How does a binder grip a surface that is both greasy and positively charged? This site on the DNA transformation protein TfoX, from Pseudomonadota, mixes methionines and aromatic rings with lysines and arginines. The binder is a nanobody, numbered sequentially along its chain. All structures and outcomes here are computed, not measured.

Target: MVSEYIEYLKEAFAEFGEIRARKMFGGYGLYHDDVMIGLVAEDTLYLKVDSETVSCFEERGLSQFMYPKGQKMVGMSYYQAPEEALEDPSEMCHWATLAYGAALRSRQ

Starting nanobody: EVQLVESGGGLVQPGRSLTLSCAASGFTIEDLYMGWYRQAPGKQRELVAAIFGGMTEYADSVKGRFTISRDNAKNSIYLQMNSLRPEDTALYYCAAIDLESGEAYWGQGTQVTVSS

Each trial mutates the reference, the best nanobody so far.

## Trial 1

Is the variant with E100F and S101R, in CDR3, the better binder?

Prediction: No, worse. E100 forms a salt bridge with target K48 and hydrogen bonds with target S77, while S101 only grazes the target. The variant has no reliable pose, but phenylalanine cannot supply glutamate's polar contacts, a plausible cost.

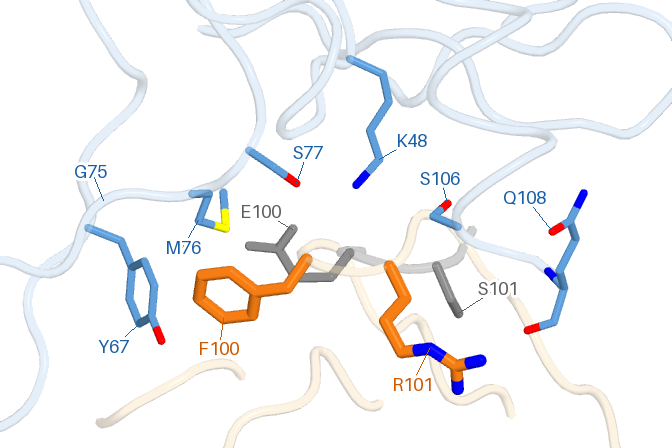
E100F and S101R, with old side chains gray, new ones orange, and target residues including K48, S77 and S106 blue. Throughout, dashed lines are the polar contacts of just the one model drawn; some don't hold up in repeat predictions, and the text doesn't count them.

## Trial 2

Do Y33F, I51L and E103R leave binding better or worse?

Prediction: Neither; it looks about equal. Either ring at CDR1 position 33 rests on target M24 and F25, suggesting the hydroxyl is dispensable. Position 51 stays peripheral, and R103 adds a hydrogen bond to the target's R107 backbone. The reference stands.

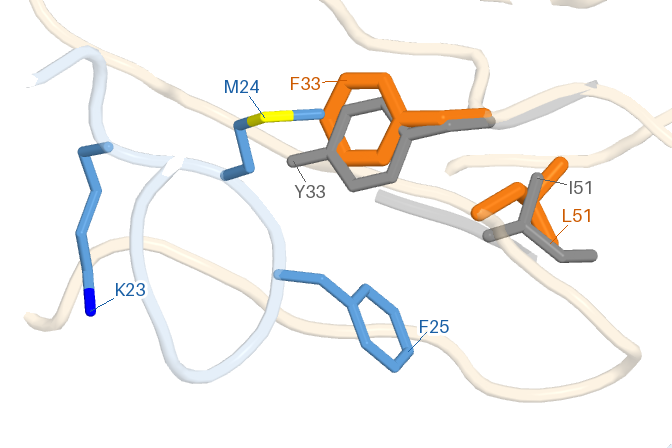
Y33F and I51L beside target K23, M24 and F25.

## Trial 3

Should I expect F52L, T56I and G102P to boost binding?

Prediction: No, expect no change. In CDR2, L52 still meets target F25 and Y67, and I56 merely brushes F25. P102 adds packing against target M36 and A103, yet the set brings no net gain and is dropped.

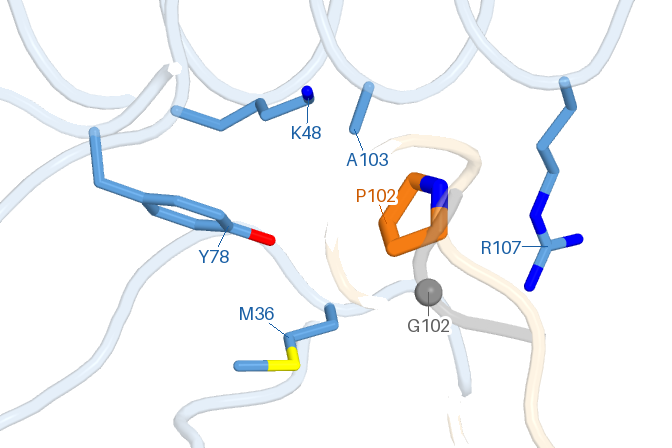
G102P with target M36, A103 and R107.

## Trial 4

Are F52L, G54S and S101K a help, a hindrance, or neither?

Prediction: A help, and all three enter the reference. Where G54 has no stable contact, S54 lies against target P68 and hydrogen-bonds to the backbone there and at G70. L52 keeps target Y67 but loses F25, and K101 stays marginal. Serine may anchor CDR2, though its effect is not isolated.

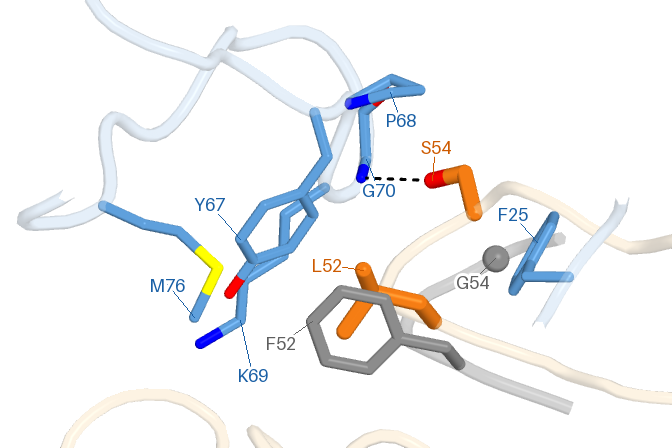
F52L and G54S with target F25, Y67, P68 and G70.

## Trial 5

Briefly: what do K101R and A104D do to binding?

Prediction: No appreciable effect, so neither is kept. Replacing an uninvolved alanine, D104 pairs with target R22 and hydrogen-bonds to target Y31. The R101 backbone bonds to target R107. The cost of stripping water from polar groups may offset these gains.

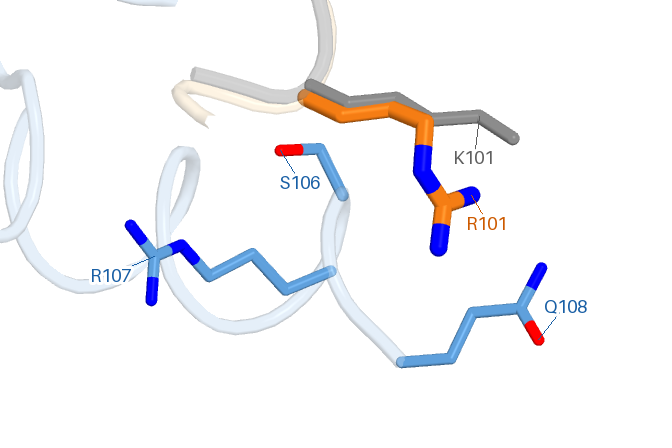
K101R near target S106, R107 and Q108.

## Trial 6

How does the variant with I51L and E100F fare against the reference?

Prediction: It fares worse. F100 keeps a backbone hydrogen bond to target K48 but loses the salt bridge, along with contacts to target M76 and S77. Since I51L appears tolerated in trial 2, losing the glutamate is the likelier cause.

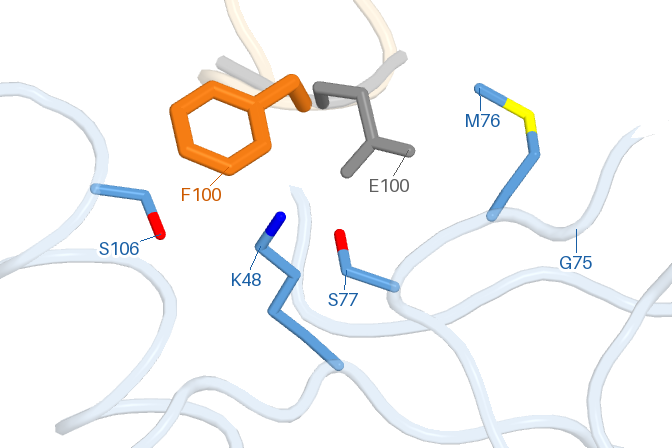
E100F with target K48, M76, S77 and S106.

## Trial 7

Do K101R, G102P and A104D make a better binder?

Prediction: Yes, better, and all three are carried forward. P102 keeps glycine's backbone bond to target R107 and nestles against target M36, A103 and R107. R101 bonds to that arginine's backbone, and D104 engages target R22 and Y31. Only the proline separates this variant from trial 5, so it makes the difference here, perhaps by stiffening CDR3. Trial 3 suggests that its benefit depends on the surrounding residues.

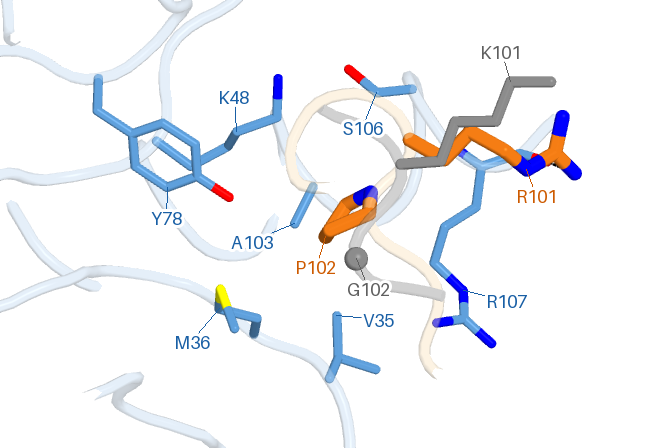
G102P and K101R with target M36, A103 and R107.

## Trial 8

Is binding better or worse with Y33R and E100I?

Prediction: Much worse, with no dependable pose. The mutations remove both the ring covering target M24 and F25 and the acid paired with target K48. Either loss could be responsible.

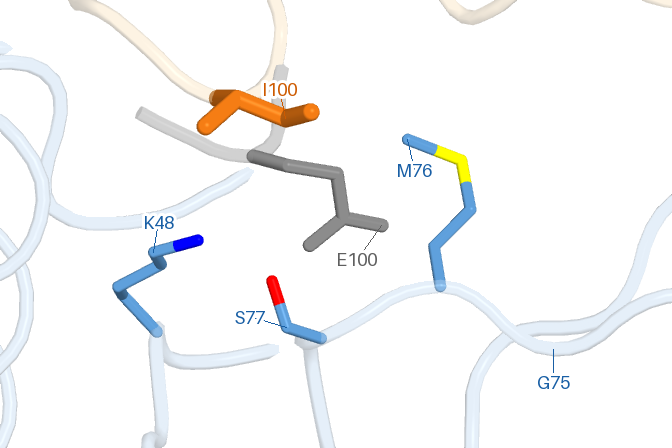
E100I with target K48, M76 and S77.

## Trial 9

Should I expect a boost from L52I, I97N and R101Y?

Prediction: No, expect a steep decline. In the reference, L52 meets target Y67, I97 meets target M24, and R101 bonds to the target's R107 backbone. The variant cannot be placed reliably. Polar asparagine may suit the methionine poorly, but the blame cannot be apportioned.

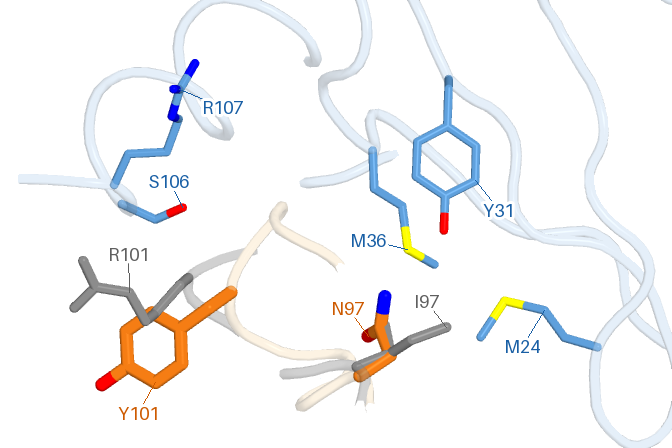
I97N and R101Y with target M24, M36 and R107.

## Trial 10

What is the verdict on D31S, P102L and D104T?

Prediction: A major hindrance. S31 trades a salt bridge with target K69 for a hydrogen bond, and T104 lets go of target R22 and Y31. L102 still packs, but the backbone bonds from positions 101 and 102 to target R107 vanish. Lost charge pairing and altered loop shape may both contribute.

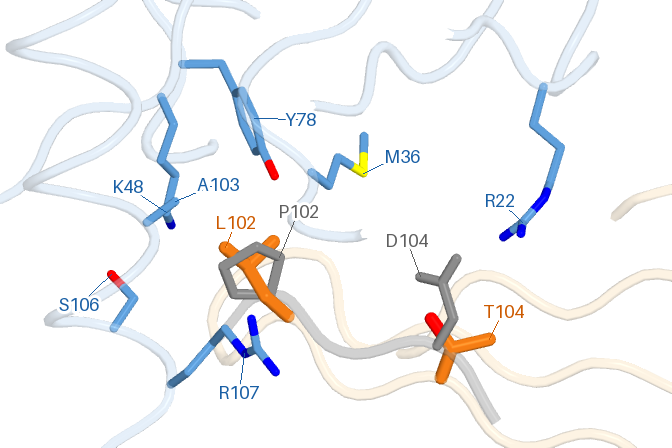
P102L and D104T with target R22, M36 and R107.

## Trial 11

In brief, how do E100I and P102Q affect binding?

Prediction: They impair it severely, leaving no trustworthy pose. A hydrocarbon replaces the acid facing target K48, and a flexible amide replaces the ring against target M36 and A103. Both look like chemical mismatches.

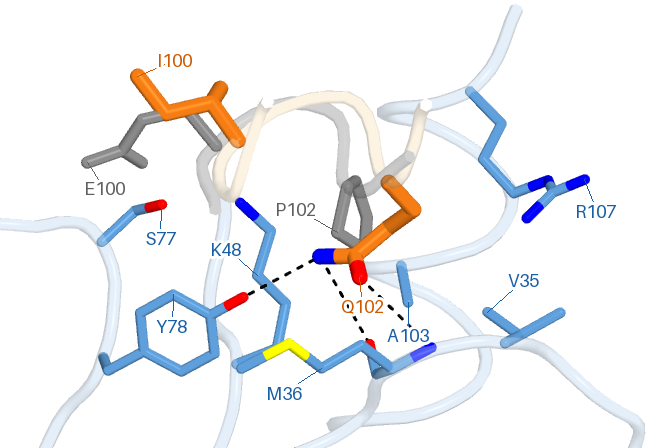
P102Q and E100I with target M36, K48, S77 and A103.

## Trial 12

How does the nanobody fare with D31W and A50L?

Prediction: Far worse. In the reference, D31 pairs with target K69 and little A50 touches target F25. Lost charge or added bulk could explain the decline, but the variant's pose is too uncertain to tell.

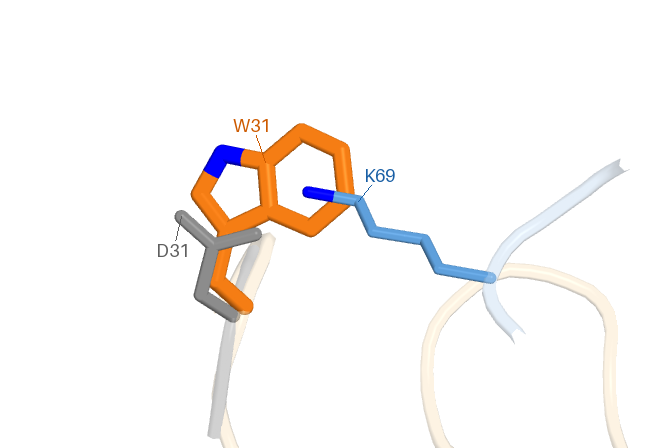
D31W near target K69, with the variant laid onto the reference pose.

## Trial 13

Is the variant with I97R and P102G the better binder?

Prediction: No, far worse. R97 gives up isoleucine's packing on target M24 and brings positive charge near target R22 and K23. G102 loses proline's packing, and framework Y37 and L47 also shed contacts. Repulsion and a looser loop are both plausible causes.

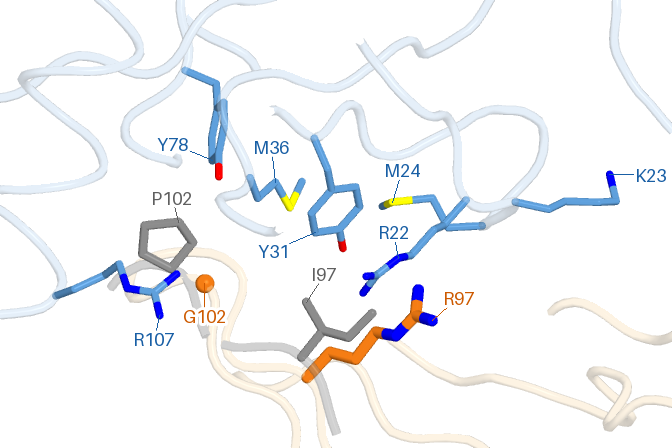
P102G and I97R with target R22, K23, M24 and M36.

## Trial 14

Do L52F, E103Y and D104M leave binding better or worse?

Prediction: Much worse. F52 still meets target Y67, but Y103 and M104 only lean on target R107 and R22, where the acids form salt bridges. R101 also loses its hydrogen bonds to the target. The CDR3 mutations are the likelier culprits.

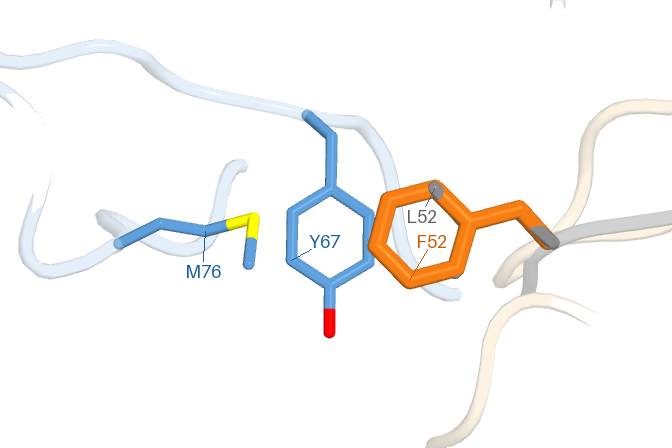
L52F with target Y67 and M76.

## Trial 15

Are E103Q and D104Y likely to boost binding?

Prediction: No, expect a large decline. Q103 scarcely reaches target R107, and Y104 rests on target Y31 without aspartate's hydrogen bond or its bridge to target R22. As in trial 14, both acids go together, so their roles are not separated.

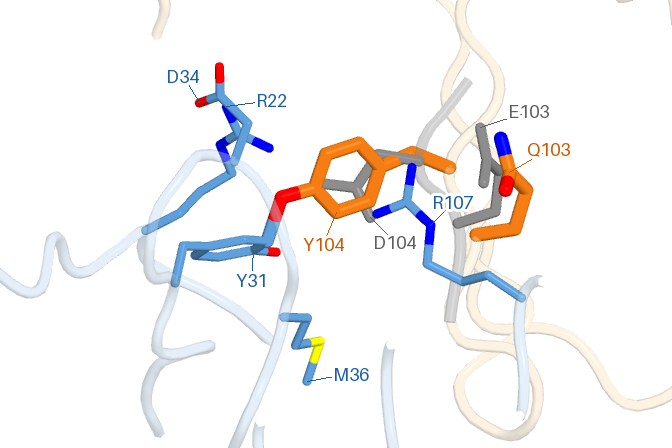
D104Y and E103Q with target R22, Y31 and R107.

## Trial 16

Do T56I and E103R help, hinder, or do neither?

Prediction: They help, and both join the reference. I56 loses threonine's faint contact with target F25. R103 lies against target R107, replacing a salt bridge with neighbouring like charges. These contacts do not explain the gain. Still, E103 appears dispensable, which points toward the loss of D104 in trials 14 and 15.

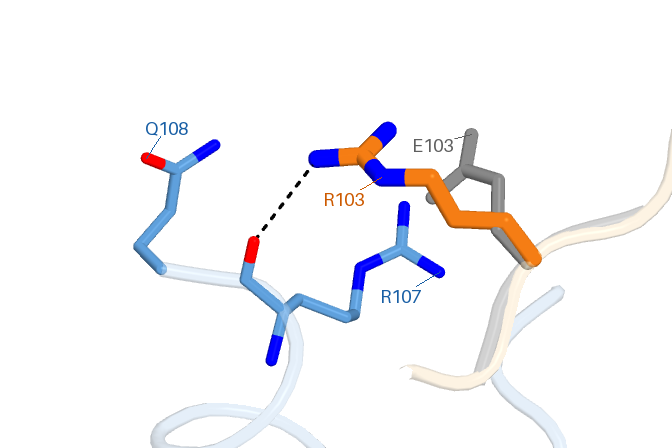
E103R beside target R107 and Q108.

## Trial 17

Briefly: Y33D with E57F, and binding?

Prediction: They impair it greatly, and no credible pose emerges. Y33 and E57 both lie against target F25, and Y33 also covers target M24. A short, charged aspartate probably suits that greasy patch poorly, although E57F may contribute.

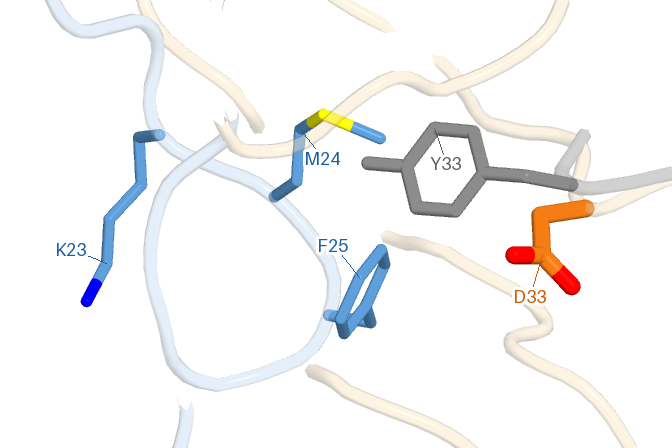
Y33D near target K23, M24 and F25, with the variant laid onto the reference pose.

## What does this target want?

The best design comes from trial 16 and carries F52L, G54S, T56I, S101R, G102P, E103R and A104D. It is predicted to bind far better than the start, with a confidently modelled interface.

Final nanobody: EVQLVESGGGLVQPGRSLTLSCAASGFTIEDLYMGWYRQAPGKQRELVAAILGSMIEYADSVKGRFTISRDNAKNSIYLQMNSLRPEDTALYYCAAIDLERPRDYWGQGTQVTVSS

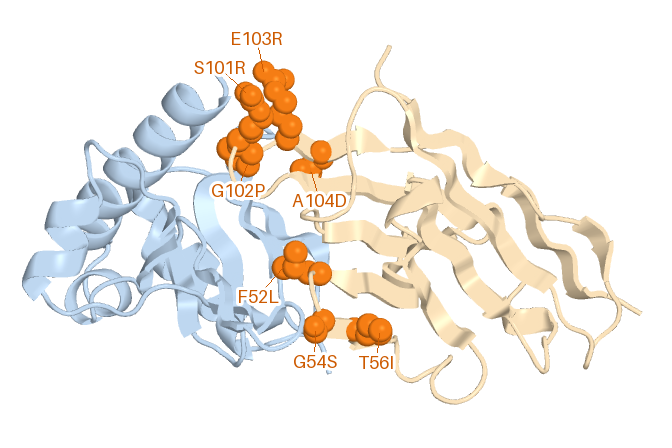
The final complex, with the target pale blue, the binder pale orange, and side chains that differ from the start as orange spheres.

The predictions favor nonpolar cover for the target's greasy patches: an aromatic ring at binder position 33 on target M24 and F25, I97 on target M24, and a hydrophobe at 52 on target Y67. The binder's L99 and framework Y37, L47 and W106 also make contacts but are untested.

They favor acids at particular places, most clearly E100 facing target K48, and probably D104 facing target R22 and D31 facing target K69. Position 103 needs no acid. They also favor a small polar S54 beside the target's backbone at P68 and G70, and P102, accompanied by R101 and D104, against target M36 and A103.

Because the mutations come in groups, most single-position preferences are inferences. With that caution, the predictions argue against hydrophobic replacements for E100 or D104, charged residues at 33, polar or charged ones at 97, and giving up the proline at 102.